The target is a nucleotidyltransferase, possibly one domain of it: MERLRQRYEDAKRALKTLEEVINEPYSLVVRDATIQRFEYTFEAVWKFLREYLRNKEGIICNSPKSCFRETFGLGFLKEEEAAEFLEMTDRRNETSHTYKEEVAQLIYSKTKGYFFLMQNLVNKLVDKL
The starting design is an antibody Fv, with VH and VL each numbered sequentially from its first residue: VH: QVQLQESGPGLVAPSQSLSITCTVSGFSLTNWGVNWVRQPPGKGLEWLGMIGRNGNTAYNSALKSRLSISKDNSKSQVFLKMNSLHTDDTARYYCARSFLGALVYWGQGTTLTVSS VL: DIVLTQSPASLSASVGETVTITCRASGNVGKYLAWYQQKQGKSPQLLVYYTSILEDGVPSRFSGSGSGTQYSLKINSLQPDDFGSYYCQHGDDSTWTFGGGTKLEIK

The two are predicted to dock like this:
Amino acid sequence: MERLRQRYEDAKRALKTLEEVINEPYSLVVRDATIQRFEYTFEAVWKFLREYLRNKEGIICNSPKSCFRETFGLGFLKEEEAAEFLEMTDRRNETSHTYKEEVAQLIYSKTKGYFFLMQNLVNKLVDKL
Amino acid sequence: QVQLQESGPGLVAPSQSLSITCTVSGFSLTNWGVNWVRQPPGKGLEWLGMIGRNGNTAYNSALKSRLSISKDNSKSQVFLKMNSLHTDDTARYYCARSFLGALVYWGQGTTLTVSS
Amino acid sequence: DIVLTQSPASLSASVGETVTITCRASGNVGKYLAWYQQKQGKSPQLLVYYTSILEDGVPSRFSGSGSGTQYSLKINSLQPDDFGSYYCQHGDDSTWTFGGGTKLEIK
Repeated sequence: MERLRQRYEDAKRALKTLEEVINEPYSLVVRDATIQRFEYTFEAVWKFLREYLRNKEGIICNSPKSCFRETFGLGFLKEEEAAEFLEMTDRRNETSHTYKEEVAQLIYSKTKGYFFLMQNLVNKLVDKL
Repeated sequence: QVQLQESGPGLVAPSQSLSITCTVSGFSLTNWGVNWVRQPPGKGLEWLGMIGRNGNTAYNSALKSRLSISKDNSKSQVFLKMNSLHTDDTARYYCARSFLGALVYWGQGTTLTVSS
Repeated sequence: DIVLTQSPASLSASVGETVTITCRASGNVGKYLAWYQQKQGKSPQLLVYYTSILEDGVPSRFSGSGSGTQYSLKINSLQPDDFGSYYCQHGDDSTWTFGGGTKLEIK
């Protein structure tokens, strides 16, 4: 329970930082900050999800994709949302390649949608606590 | 962790019936569908049928008259039955859990030989 | 019923080359197209699903693409471990089918 609450607080804090930057006017500095905040927000959210699944559902998953699949199986995600989280995972895995303009622009262009998907998932999980 | 394991008779005579059991662990059959796939020696993969989390079934149209898939959610078991076996039903039989129209987790498969 | 036609049926390539395997559907399958690798004597392993999503542990040199009825699996920088058979597959709530397979041999 304490670990689950700590994971929630980390995810909530990370989501707030991401929310602040996705509403800023575009610049290369804003793009870099957005991608960095997406990266650590994704990590915080999926680790909260992993702990929720373990603690509340008795489900063991050791990767973001496996956790999102199990989340779909429980009914927290529609099929299209689950697919988007899996695609988001691939974009998260590509953040080490943002020195390539196309990669950076692709991730940036999707981050606002990713924010809403992650915020909605966290809200659904909290409602079941 | 998600696991699927097939068990079956190994050897069956022609014209008899096959029953293979898929035992699952690490997930609930009330939340996930299961598919059956076979592979004859040296040949490709052939879908046989599925049972959804709600118990609805679908079958390969070429085999539909000989197939029956059922499950017992409380025992975590899915059952494949096939009647009127032919020697060309000799194959490795797999069960697999589906997601987004793909088969993500597979069993090891069990070999069925149909021979007199 | 949907029929998947894979090409080529057999392919030889050298380590380090880029290869592409294609899958044509007899009708629109949307995003529900997956790719599997199978090593001799082993169960199939999912590589790509939903057209382009990589499964866990699959190297990023694998990629899937396509839409409608035309789909491809691309393998960049071919490695010795990539030898084996590849299958495309379509599945939805009622209809599942596999392509005929592509045998990839490394020379």
All structures here are computed models, and whether a mutation strengthened, weakened or preserved binding was likewise judged by calculation, not by experiment.

The first design carried VL Y50H, in CDR-L2. Predicted affinity fell, so the starting design remained the incumbent. Tyr50 of VL had packed on the target's Ala83, a small helical residue; His50 made only slight contact with it. The hydrogen bond between VL Tyr32 and the target's Glu79 was also lost from the model. A likely reason is that the smaller, more polar imidazole covered Ala83 less well than the phenol ring had.

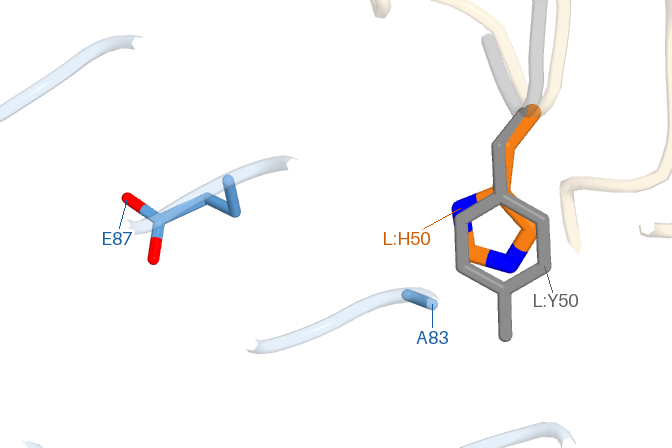
VL Y50H with target residues Ala83 and Glu87; the old side chain is gray, the new one orange and the target's residues blue. Each close-up shows one of several predicted models, with close polar atoms joined by dashes; the text counts only contacts that most of the models share.

The next design carried VH W32F, in CDR-H1. The modelled interface improved, and Phe32 was carried forward. Trp32 had packed on Arg69, Glu70, Phe72 and Gly73 of the target. Phe32 kept all of these except Phe72, while two contacts appeared elsewhere: the side chain of VH Arg53 hydrogen-bonded to the backbone of the target's Gly73, and VL Asp56 formed a salt bridge with its Arg69. Perhaps the smaller aromatic ring kept most of the packing while leaving room for these polar contacts.

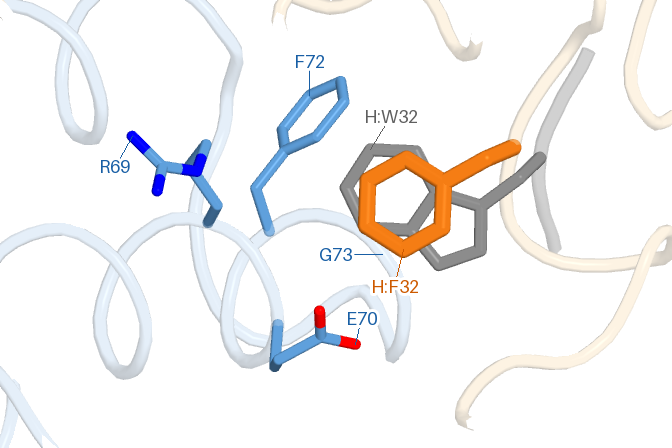
VH W32F with target residues Arg69, Glu70, Phe72 and Gly73.

VH L100S, in CDR-H3, was tested on this new incumbent. It was strongly disfavored by the calculation, and Leu100 was retained. Leu100 had packed on the target's Glu79 and Ala83, in the same helical region that VL Tyr50 touches. Ser100 could not be placed with any confidence in the model. The probable cause is the loss of a sizeable hydrophobic side chain, since serine is small and polar and offers little to pack against Ala83.

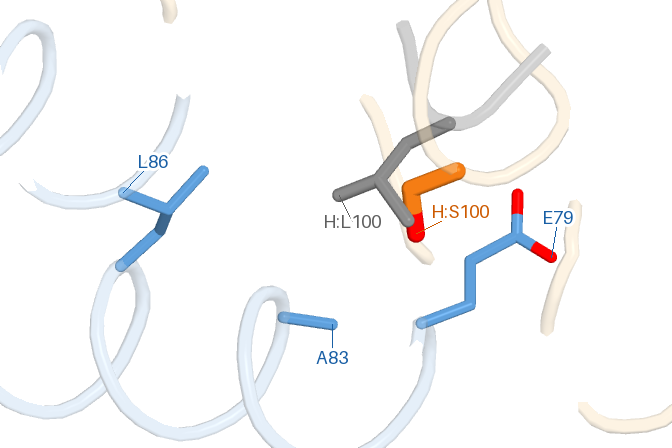
VH L100S with target residues Glu79, Ala83 and Leu86.

Two VH mutations then came together: G52K in CDR-H2 and F99M in CDR-H3. The pair scored above the incumbent and was carried forward. Neither Gly52 nor Lys52 held a lasting contact with the target. Phe99 had packed on the target's Arg69, Phe72, Ala82 and Leu86, whereas Met99 kept only Arg69 and Phe72, and a hydrogen bond from VL Tyr49 to Arg69 disappeared. The contacts therefore shrank while the prediction improved, and they do not account for the gain. Because the mutations were never separated, neither can be credited alone.

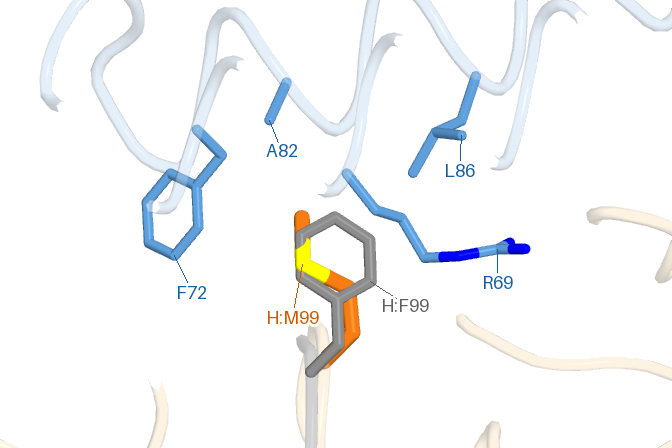
VH F99M, from the design that also carried G52K, with target residues Arg69, Phe72, Ala82 and Leu86.

VL Y32F, in CDR-L1, removed a single hydroxyl group. Predicted affinity fell, and Tyr32 stayed in the incumbent. Tyr32 had hydrogen-bonded to the target's Glu79; Phe32 still packed on that residue but could no longer form the bond. The aromatic ring was preserved, so the lost hydroxyl is the likeliest reason: a charged glutamate is better served by a polar partner than by a purely hydrophobic one.

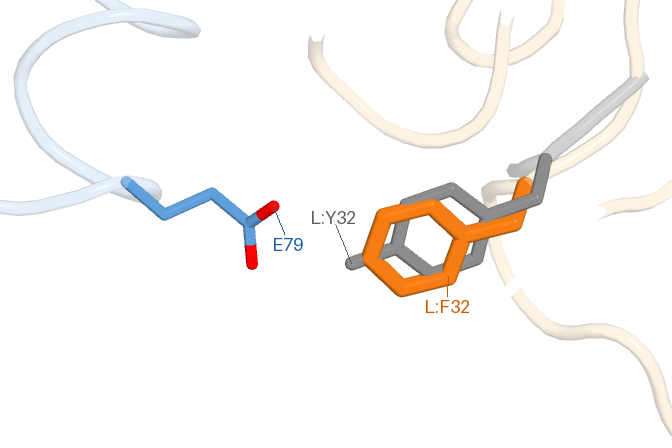
VL Y32F with target residue Glu79.

At the neighboring CDR-H1 position, VH N31Y replaced a small polar side chain with a large aromatic one. Predicted affinity was essentially unchanged, and the incumbent kept Asn31. Asn31 had packed on the target's Gly73; Tyr31 reached both Gly73 and Leu74. VH Met99 also gained packing on the target's Leu86, but VH Phe32 lost its packing on Arg69. The gains and the loss may simply have offset one another.

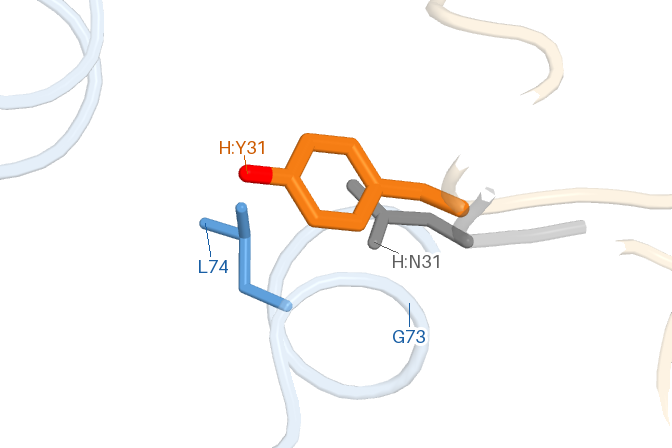
VH N31Y with target residues Gly73 and Leu74.

The following design combined VH F27H, in CDR-H1, with VL L54D, in CDR-L2. The modelled interface deteriorated severely, and neither mutation was kept. VH Phe27 had only grazed the target's Glu70, while VL Leu54 had used its backbone to hydrogen-bond with Lys65 and Asp90. Neither His27 nor Asp54 could be positioned confidently. One plausible contributor is Asp54, whose negative charge would have sat near the target's Asp90, though the nearby Lys65 might have favored it. With both changes made at once, the damage cannot be assigned to either.

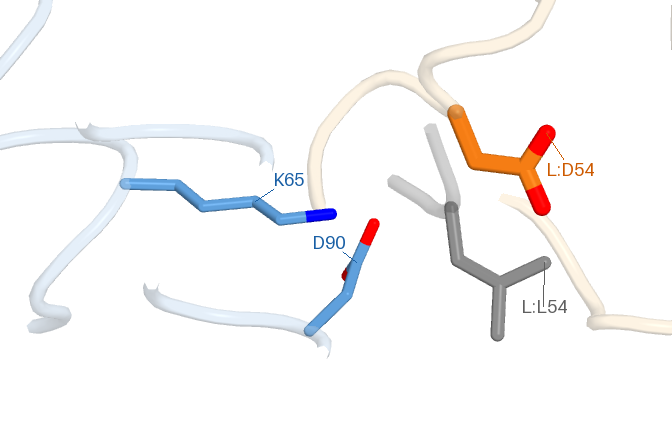
VL L54D, from the design that also carried VH F27H, with target residues Lys65 and Asp90.

VH R53K, in CDR-H2, exchanged one positively charged side chain for another. The design scored level with the incumbent, which retained Arg53. In the incumbent's model at this stage, Arg53 made only marginal contact with the target's Phe72 and Gly73, and Lys53 made no steady contact at all. With so little at stake in the modelled contacts, and with the charge conserved, a neutral result is unsurprising.

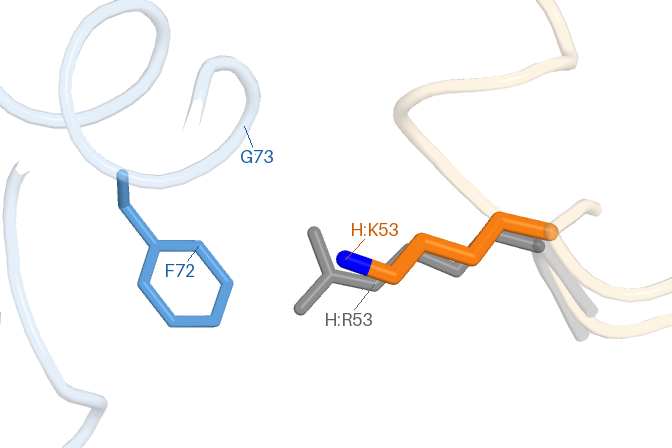
VH R53K with target residues Phe72 and Gly73.

VL Y49F lay in the framework beside CDR-L2 and, like the earlier VL Y32F, removed only a hydroxyl. This time the modelled interface improved, and Phe49 joined the incumbent. Tyr49 had packed on the target's Leu86; Phe49 packed on both Leu86 and Arg69. A hydrogen bond from VH Tyr105 to Arg69 was lost, but so was an unfavorable approach of VH Arg97 to that same positively charged residue. A less polar ring may suit the hydrophobic Leu86 better, while its face can still pack against arginine.

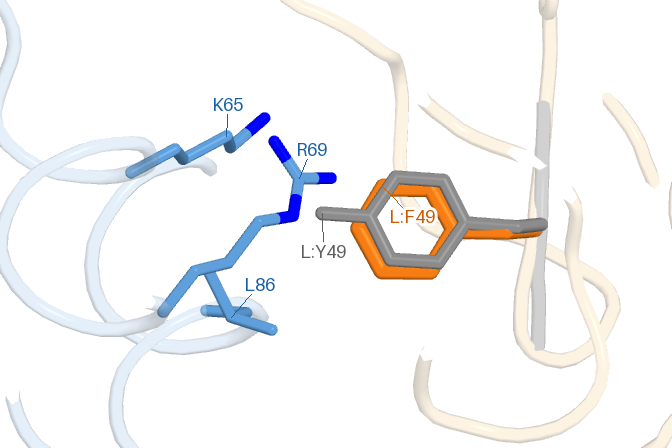
VL Y49F with target residues Lys65, Arg69 and Leu86.

VL F49L then tested the same position with a hydrophobic side chain that lacked a ring. It was disfavored by the calculation, and Phe49 stayed. Where Phe49 had packed on the target's Arg69 and Leu86, Leu49 lost Arg69 and only skimmed Leu86. The inference is that hydrophobicity alone was not enough here, and that the larger, flat aromatic ring was needed to cover both residues.

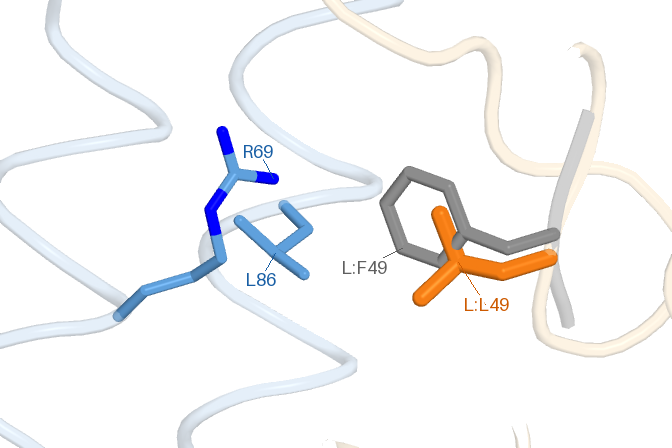
VL F49L with target residues Arg69 and Leu86.

Two adjacent CDR-H1 mutations, VH N31R and VH F32Y, were introduced together. Predicted affinity dropped sharply, and the incumbent was left unchanged. Arg31 packed on the target's Leu74 instead of Gly73. Tyr32 kept its packing on Gly73 and gained hydrogen bonds to Glu70 and to the backbone of Arg69, in place of the packing Phe32 had made on those two residues. On paper this looks like a fair exchange, so the contacts do not explain so large a loss, and this design alone could not show which mutation was responsible.

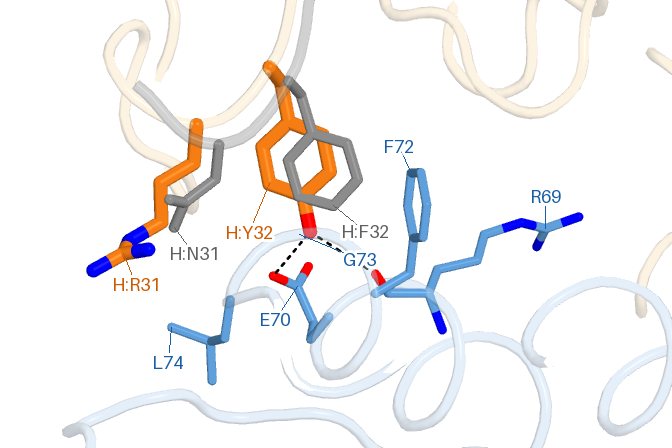
VH N31R and F32Y with target residues Arg69, Glu70, Phe72, Gly73 and Leu74.

VH N31R was next made alone, with Phe32 in place. It scored about the same as the incumbent, which kept Asn31. Arg31 packed on both Gly73 and Leu74 of the target, much as Tyr31 had. Position 31 thus appeared tolerant, perhaps because its contacts lie with small or hydrophobic residues that demand no particular partner. The result also shifted suspicion for the preceding loss toward F32Y, or toward the two mutations acting in combination.

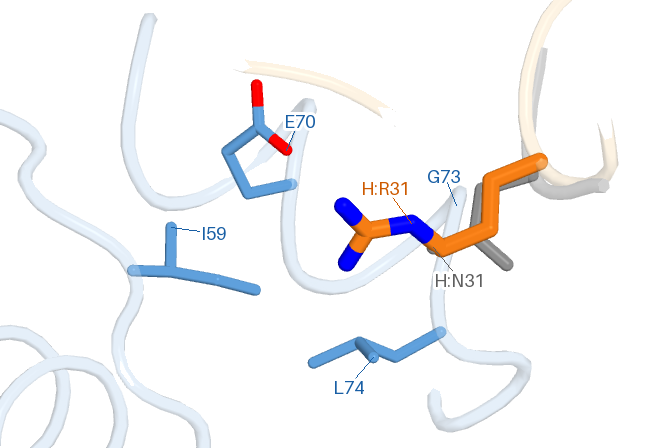
VH N31R with target residues Ile59, Glu70, Gly73 and Leu74.

VH F27Y, also in CDR-H1, added a hydroxyl to a peripheral ring. The calculation saw no real difference, and Phe27 remained. Both Phe27 and Tyr27 met the target's Glu70 only lightly, and the new hydroxyl formed no hydrogen bond in the model. So slight a contact probably left little to gain or lose.

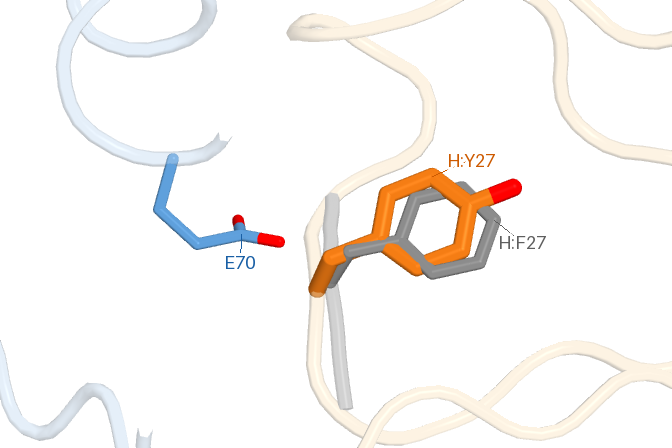
VH F27Y with target residue Glu70.

Last came VH V104L, in CDR-H3, which lengthened a hydrophobic side chain by one carbon. It scored below the incumbent, and Val104 was kept. Both Val104 and Leu104 packed on the target's Arg69, but with Leu104 present, VL Phe49 no longer did. The bulkier side chain may have disturbed the shared packing around this arginine.

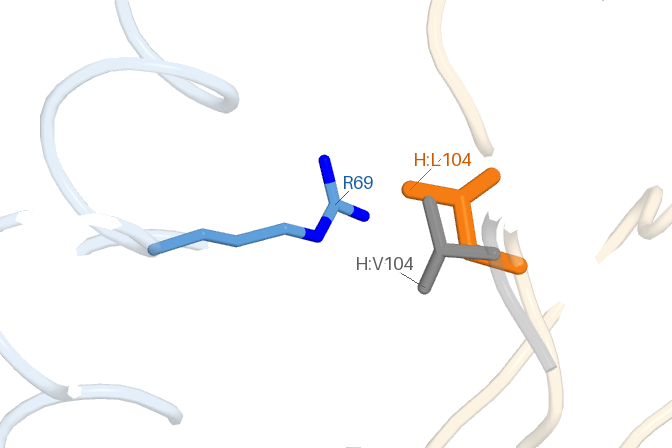
VH V104L with target residue Arg69.

The best design overall was therefore the incumbent established by VL Y49F. It carried VH W32F, G52K and F99M together with VL Y49F, and its predicted affinity was far above that of the starting design: VH: QVQLQESGPGLVAPSQSLSITCTVSGFSLTNFGVNWVRQPPGKGLEWLGMIKRNGNTAYNSALKSRLSISKDNSKSQVFLKMNSLHTDDTARYYCARSMLGALVYWGQGTTLTVSS VL: DIVLTQSPASLSASVGETVTITCRASGNVGKYLAWYQQKQGKSPQLLVFYTSILEDGVPSRFSGSGSGTQYSLKINSLQPDDFGSYYCQHGDDSTWTFGGGTKLEIK

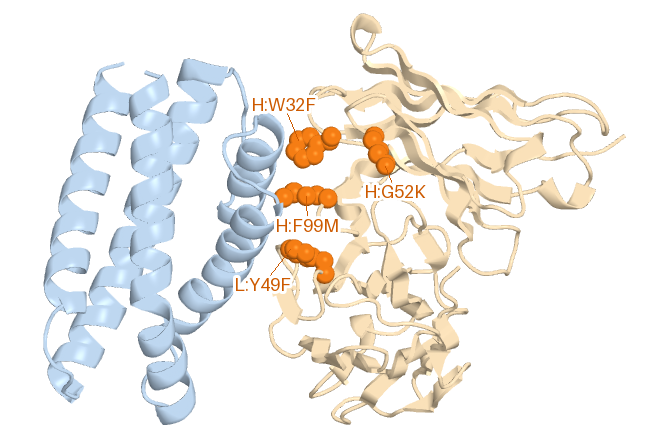
The whole final complex, with the target in pale blue, the binder in pale orange and the side chains that differ from the start as orange spheres.

Taken together, the predictions favor a binder that surrounds the target's Arg69 with snug packing and supports it with acidic groups. Phenylalanine suited VL position 49 better than tyrosine or leucine did, and valine suited VH 104 better than leucine. In the final model, VL Glu55 also formed a salt bridge with Arg69. At VH 32, phenylalanine was preferred to tryptophan; tyrosine is suspect, but was tried only alongside N31R.

Around Glu79 and Ala83, the predictions favor leucine at VH 100, tyrosine at VL 50 and a tyrosine at VL 32 that keeps its hydroxyl for Glu79. Serine at VH 100 was the clearest single substitution to avoid. Methionine at VH 99 came with a gain, but only together with G52K. Aspartate at VL 54 is best treated with caution, since its severe loss was shared with VH F27H. VH positions 31 and 53, and the change from phenylalanine to tyrosine at VH 27, appeared forgiving, so they offer room for variation but little predicted benefit.